Q: The target is FlgN protein, from Planctomycetota.

Target sequence: MSSPADAASLLERHFLEVRARLLEVGATLDRLERASGSVTDDPRAEQLAEALKILTDQEGQRAERLQRLFSQPYDADWRTQLKV

Starting binder, a 94-residue minibinder: LLSEAEVDAAIEELTRELARALDARVEPWQQPGPLFVDPDAARDGSSFISVPVRQSERASVHLEIEFDEPRVLSERERELIEGIADQMAALLAS

Predicted starting complex, target first:
Amino acid sequence: MSSPADAASLLERHFLEVRARLLEVGATLDRLERASGSVTDDPRAEQLAEALKILTDQEGQRAERLQRLFSQPYDADWRTQLKV
Amino acid sequence: LLSEAEVDAAIEELTRELARALDARVEPWQQPGPLFVDPDAARDGSSFISVPVRQSERASVHLEIEFDEPRVLSERERELIEGIADQMAALLAS
């Protein structure tokens, strides 16, 4: 049983799963690029660009930074969206 | 049963209770779509933990828990977090 504490064991355990997710993201971005129309004004396109920068930069805590990128502080007006 | 203001007050109180118990900063957060939770985060120690509270197709609520230093949670601490999250989920469903 390998320890999840060391980097080589973690990479071995997770490499194929990470690769699959990256291929899915790439395929989705290619489909978006081939589609008619434009999403230049969509704030979600800017969020995706920032997310890719987070994945490739030299900083740590990538999952937390991504989560905050896609999140905002809770507020009461948001509850309507949960119930609809 | 509860008004919107009463739900907000109850969430705030639960957040403060958890913050005191863990000696941490705790805030509720929200996002469109489902929340990703790293299943190994608590085991490896971290200064930030995201805890799911409630999810729907359109939106999710989670707790952000921040410690001054990386921390591996005890079983008791994990049970407390889960209990508070369950109480918040019930409030949001009401």

Structures and outcomes alike are computed, not measured: each change in binding reflects how a structure prediction model scores that variant's interface. The starting binder is the first parent. What happens with E to K at position 66, in the binder's strand 3?

A: The variant is superior by the score, so K66 is carried into the new parent. In the old parent, the binder's E66 makes only slight contact with the target's R68. K66 instead lies against the target's E64 and forms a salt bridge with it. A likely reason is charge: lysine puts a positive group beside the target's acidic E64, where the binder previously had a negative one. Elsewhere, the binder's D44 gains a salt bridge with the target's R13, while E4 loses its packing and backbone hydrogen bond at the target's R79.

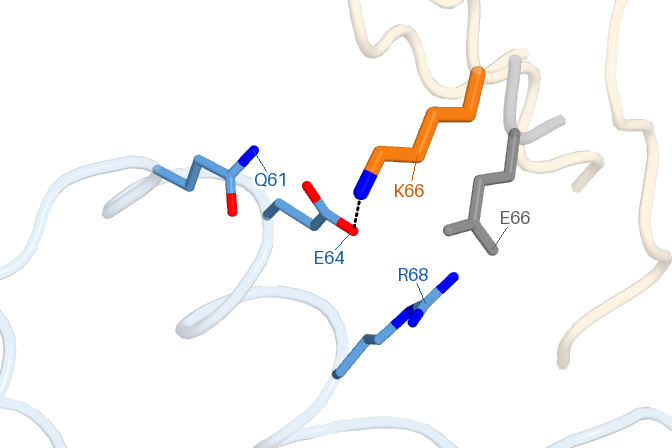
Close-up of E to K at position 66, with the old side chain gray, the new one orange and the target's Q61, E64 and R68 blue. In every panel, a dashed line is a polar contact in that particular model; the text counts only contacts that most of the models share.

Q: Next come two edits together: D to V at position 8, in helix 1, and Q to Y at position 31, in strand 1.

A: Predicted binding is greatly reduced, and the parent stays. In the parent, D8 hydrogen-bonds to the target's Y74, while Q31 hydrogen-bonds to the target's Q67 and lies against S71. For the variant, the model finds no placement it trusts, so there are no new contacts to compare. Both edits remove a side chain that is making a polar contact, which may contribute, but the pair cannot be separated.

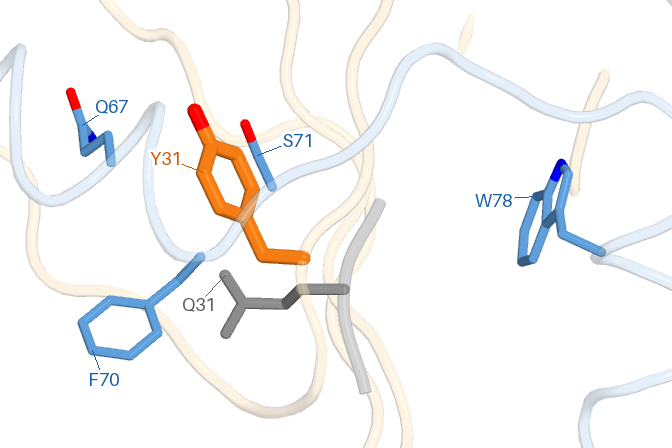
Close-up of Q to Y at position 31, with the target's Q67, F70, S71 and W78.

Q: What about W to Q at position 29, in strand 1, with E to M at position 64, in strand 3?

A: This variant is superior by the score, and both edits enter the parent. W29 covers the target's R68, S71, Q72 and P73; Q29 keeps only S71. The binder's E64 has a salt bridge with the target's R68, whereas M64 gives that up and rests on Q67 and R68. So the score rises despite a lost ion pair and a smaller footprint at position 29. One possible reason is that methionine's greasy, flexible side chain suits the surface beside Q67, but the two edits arrive together and neither can claim the gain.

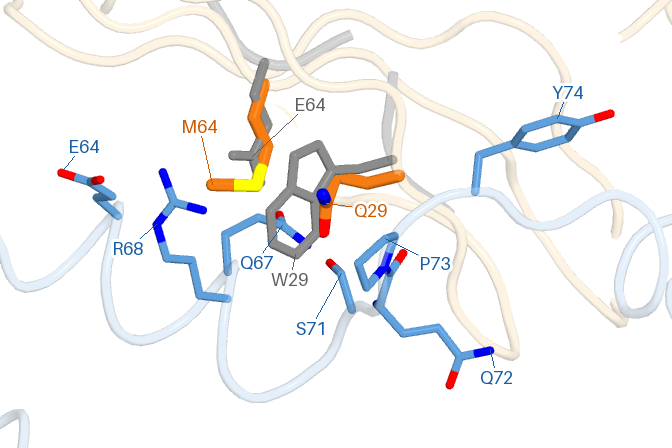
Close-up of W to Q at position 29 and E to M at position 64, with the target's E64, Q67, R68, S71, Q72, P73 and Y74.

Q: Now Q to E at position 30, in strand 1, and F to G at position 48, in strand 2.

A: The variant is far inferior by the score; the parent is unchanged. Q30 is a busy residue: its backbone pairs with that of the target's Q72, its side chain hydrogen-bonds to the backbone of D75, and it touches Q72, P73, Y74 and W78. F48 covers the target's A63, E64 and Q67. The variant has no trustworthy pose, so its contacts can't be read. Glycine has no side chain to replace the phenylalanine ring, a plausible part of the loss, though the glutamate may matter too.

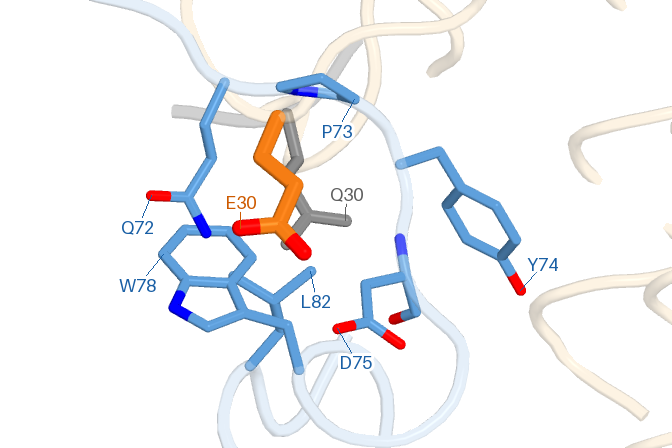
Close-up of Q to E at position 30, the variant laid onto the earlier design's pose, with the target's Q72, P73, Y74, D75, W78 and L82.

Q: Three edits follow: E to A at position 4, in helix 1; P to A at position 32, in strand 1; and L to V at position 35, in a loop.

A: Predicted binding is improved, and all three edits join the parent. On their own, the direct contacts would not suggest it. E4 loses a hydrogen bond to the target's T80, P32 loses its packing on W78, and position 35 only grazes Q67 before and after. The gains lie elsewhere: the binder's I11 now packs on Y74, and Q30 adds a hydrogen bond to Q81 and contact with L82. Why these edits bring that about is not clear from the contacts, and no single edit can be credited.

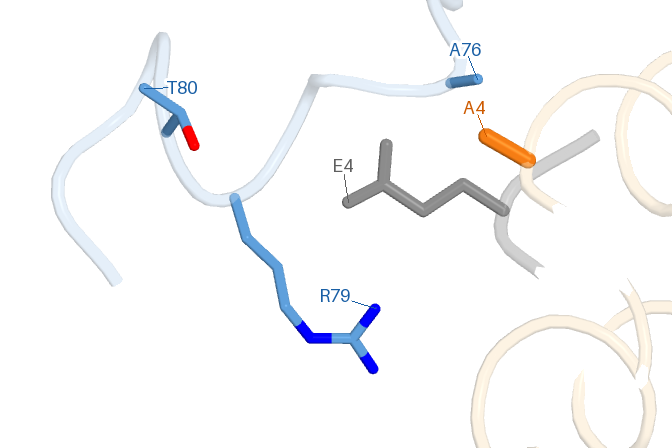
Close-up of E to A at position 4, with the target's A76, R79 and T80.

Q: How about P to I at position 28 and Q to N at position 29, both in strand 1, plus D to N at position 44, in a loop?

A: The variant is inferior by the score, so the parent stays. I28 keeps the backbone pairing and packing with the target's Y74. N29 keeps the hydrogen bond to S71 and even adds packing on S71 and Q72. The clearest loss is at position 44, where D44's salt bridge with the target's R13 disappears. Asparagine is uncharged and cannot replace that ion pair, a likely factor, although the three edits are not separated.

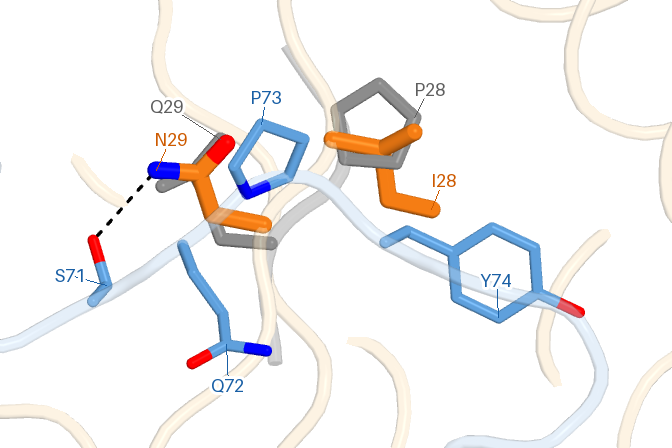
Close-up of P to I at position 28 and Q to N at position 29, with the target's S71, Q72, P73 and Y74.

Q: And D to N at position 44 combined with F to V at position 48?

A: Predicted binding is greatly reduced, and neither edit is kept. N44 again lacks the salt bridge with the target's R13. V48 touches only the target's E64, where F48 also covers A63 and Q67. Nearby, the binder's H62 and M64 lose their packing on Q67. Valine's smaller size probably leaves this patch less well covered, but the missing ion pair is mixed into the same result.

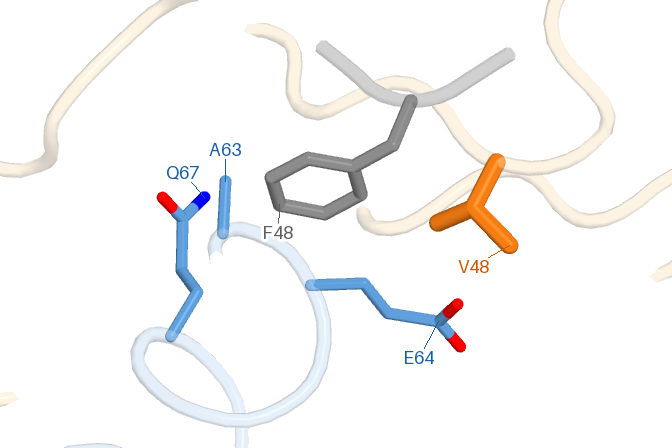
Close-up of F to V at position 48, with the target's A63, E64 and Q67.

Q: Consider Q to S at position 30, in strand 1, with F to I at position 36, in a loop.

A: The variant is far inferior by the score, leaving the parent in place. S30 keeps the backbone pairing with the target's Q72 and some packing on W78. It loses the hydrogen bonds to Q81 and to the backbone of D75, along with packing on Q72, P73, Y74 and L82. Position 36 makes only slight contact with Q67 either way. Serine is probably too short to do glutamine's work here, though the second edit leaves some doubt.

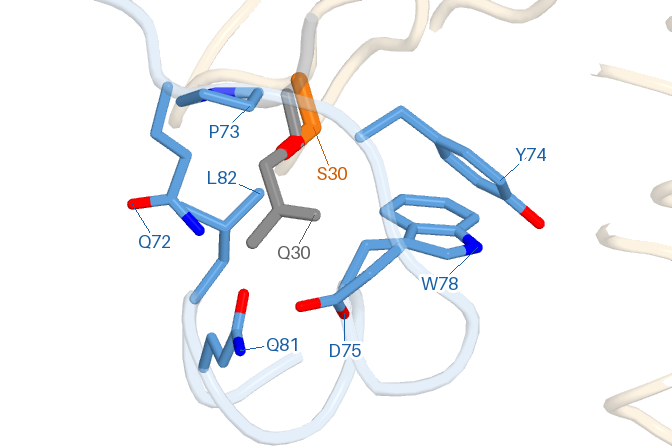
Close-up of Q to S at position 30, with the target's Q72, P73, Y74, D75, W78, Q81 and L82.

Q: What do A to S at position 42, in a loop, Q to E at position 55, in strand 2, and M to E at position 64, in strand 3, do together?

A: Predicted binding is reduced, and the parent keeps its place. Positions 42 and 55 have no steady contact with the target before or after. E64 on the binder gains a salt bridge with the target's R68 and a hydrogen bond to S71, but the packing on Q67 goes. The binder's H62 also loses its contacts with Q67, and F48 its contact with A63. The new polar contacts apparently do not repay the lost packing, though the three edits are tested only as a set.

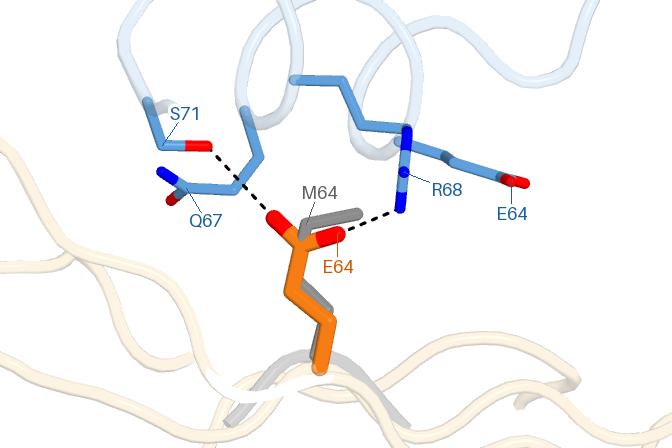
Close-up of M to E at position 64, with the target's E64, Q67, R68 and S71.

Q: Now a single edit, D to P at position 44.

A: The variant is inferior by the score; D44 remains in the parent. The parent's aspartate forms a salt bridge with the target's R13, while P44 has no steady contact with the target. Proline carries no charge to pair with the arginine, which is the likeliest reason. With nothing else edited, this result belongs to position 44 alone.

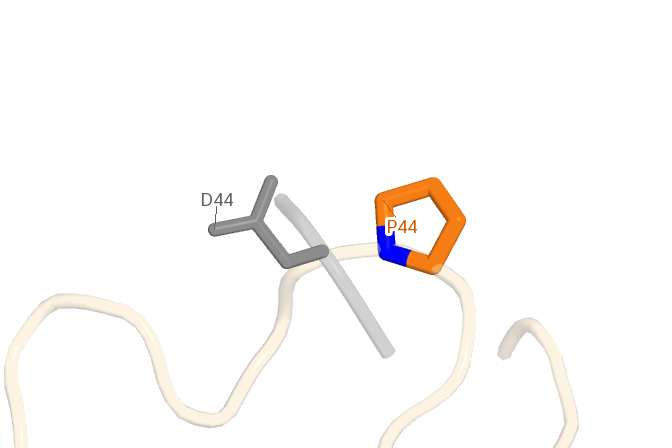
Close-up of D to P at position 44, the old binder laid onto the new pose, with no target residue close enough to be drawn.

Q: Take Q to R at position 30, D to E at position 44 and F to Y at position 48.

A: Predicted binding is greatly reduced, and none of the three is carried forward. E44 keeps the salt bridge with the target's R13 and adds a hydrogen bond to H14. Y48 still covers A63, E64 and Q67. The visible damage is at position 30: R30 retains the backbone pairing with Q72 but loses the hydrogen bonds to Q81 and the backbone of D75, and its packing on P73, Y74 and L82. Arginine's size and charge may fit poorly there, but this set alone cannot prove it.

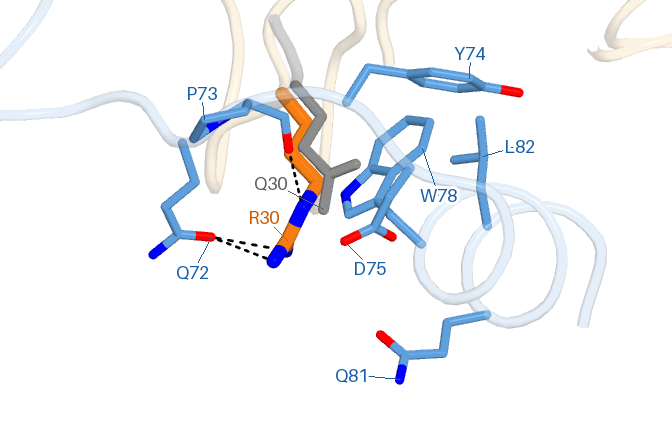
Close-up of Q to R at position 30, with the target's Q72, P73, Y74, D75, W78, Q81 and L82.

Q: What about M to F at position 64?

A: Predicted binding is essentially unchanged, so the parent stays as it is. F64 packs on the target's Q67 and R68 as M64 does, and also reaches E64. Against that, the binder's H62 loses its hydrogen bond and packing at Q67. Both side chains are large and hydrophobic, which probably explains why one can stand in for the other.

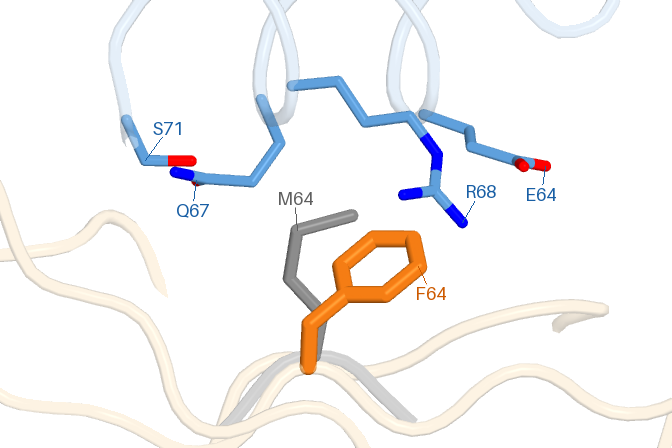
Close-up of M to F at position 64, with the target's E64, Q67, R68 and S71.

Q: And S to D at position 47, in a loop, with K to A at position 66, in strand 3?

A: The score hardly moves, and the parent is retained. Position 47 grazes the target's Q61 before and after. A66 gives up K66's salt bridge with the target's E64 and keeps only slight contact. That ion pair may therefore matter less than keeping a negative charge away from E64, unless the edit at position 47 offsets its loss.

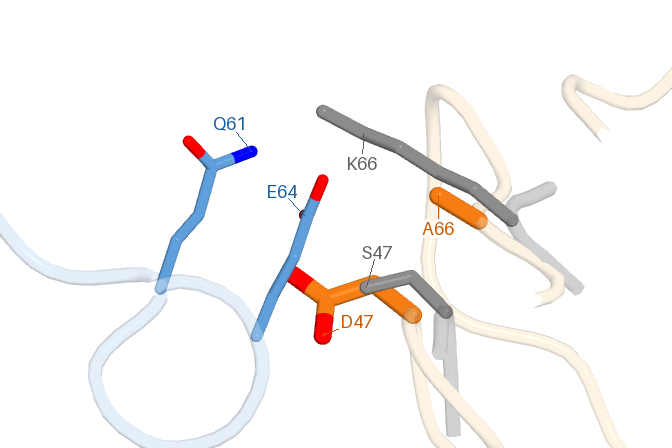
Close-up of S to D at position 47 and K to A at position 66, with the target's Q61 and E64.

Q: Try F to I at position 48, on its own.

A: The variant is inferior by the score, so F48 stays in the parent. I48 packs on the target's E64 but no longer on A63 or Q67, and the binder's H62 loses its packing on Q67 too. Isoleucine is hydrophobic but smaller than phenylalanine and lacks its flat ring, so it probably covers less of this surface.

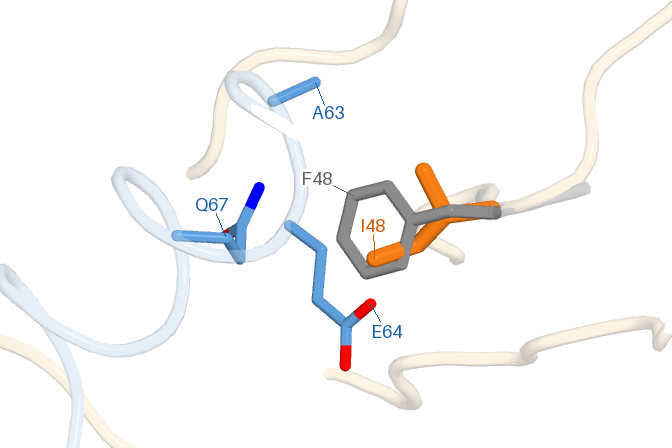
Close-up of F to I at position 48, with the target's A63, E64 and Q67.

Q: Now Q to R at position 30, with no other edit.

A: Predicted binding is reduced, and the parent keeps Q30. R30 gains a salt bridge with the target's D75 and a hydrogen bond to Q72, and the backbone pairing with Q72 survives. It loses the hydrogen bonds to Q81 and the backbone of D75, plus packing on P73 and L82. The new ion pair seemingly does not make up for those losses. Here the drop belongs to arginine at position 30 itself.

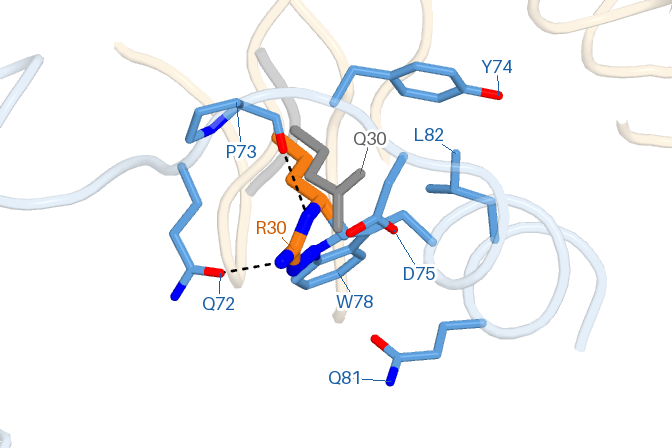
Close-up of the single edit Q to R at position 30, with the target's Q72, P73, Y74, D75, W78, Q81 and L82.

Q: How does F to S at position 48 fare?

A: It is inferior by the score, and the parent is unchanged. S48 touches the target's E64 but loses A63 and Q67. The binder's F36 and S50 gain hydrogen bonds to Q67, while Q31 and H62 lose theirs, and D44's salt bridge with R13 goes. Serine is small and polar, so it likely cannot replace the ring's broad contact.

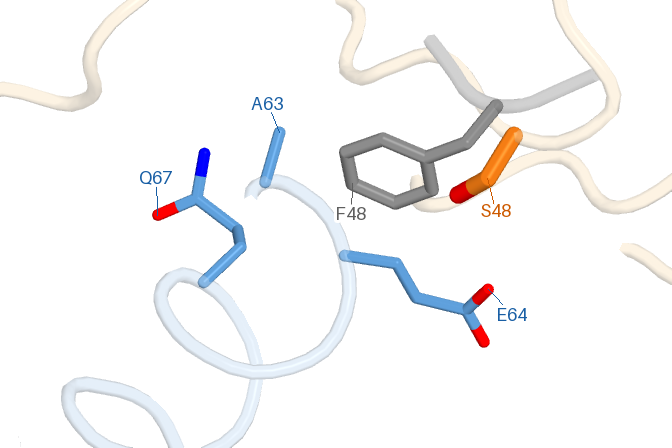
Close-up of F to S at position 48, with the target's A63, E64 and Q67.

Q: Consider Q to L at position 30, R to W at position 54, in strand 2, and A to L at position 59, in strand 3.

A: The variant is inferior by the score; all three edits are dropped. L30 keeps the backbone pairing with the target's Q72 and packs on Q72, Y74 and W78, but loses both side-chain hydrogen bonds. W54 still packs on W78 and removes a positive charge near the target's R79. L59 keeps L82 but loses V84. Leucine's inability to hydrogen-bond through its side chain is a likely contributor, though the edits are not separated.

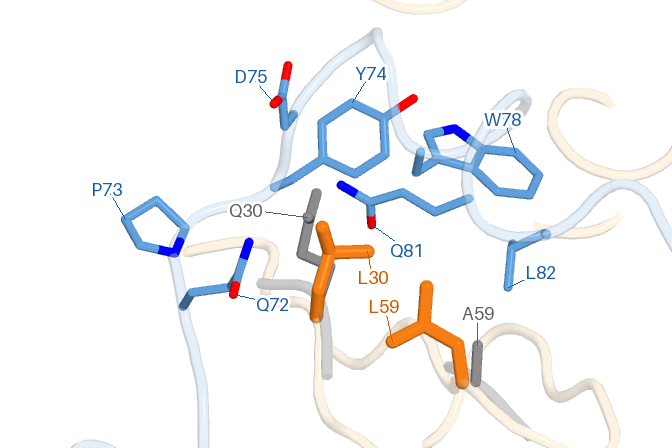
Close-up of Q to L at position 30 and A to L at position 59, with the target's Q72, P73, Y74, D75, W78, Q81 and L82.

Q: Which design is best overall?

A: It is the parent carrying E4A, W29Q, P32A, L35V, E64M and E66K, far superior to the starting binder by the score.

Best design: LLSAAEVDAAIEELTRELARALDARVEPQQQAGPVFVDPDAARDGSSFISVPVRQSERASVHLMIKFDEPRVLSERERELIEGIADQMAALLAS

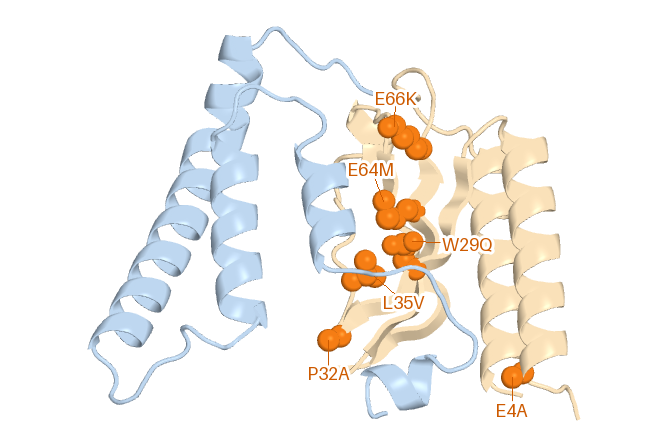
The whole final complex, with the target pale blue, the binder pale orange and the side chains that differ from the start as orange spheres.

Q: What does this target want from a binder?

A: The predictions favor a strand 1 that pairs with the target's backbone at Q72 and Y74, with glutamine at position 30. That side chain hydrogen-bonds to Q81 and the backbone of D75 while packing around W78. Arginine alone is worse there, and every set containing serine, glutamate or leucine also loses.

Position 48 favors phenylalanine over the target's A63, E64 and Q67. Isoleucine and serine each lose alone; valine, glycine and tyrosine lose only in company, so tyrosine remains open.

Position 44 favors an acid facing the target's R13. Proline loses alone, and both sets with asparagine lose. Glutamate keeps the salt bridge, but is tested only alongside a harmful edit at position 30.

Position 64 favors a large hydrophobic side chain, methionine or phenylalanine, over Q67 and R68. Glutamate there makes a salt bridge, yet the set containing it loses.

At position 66, near the target's E64, lysine beats glutamate, and alanine may serve as well. Avoid negative charge there, and avoid trading well-packed contacts for a new ion pair.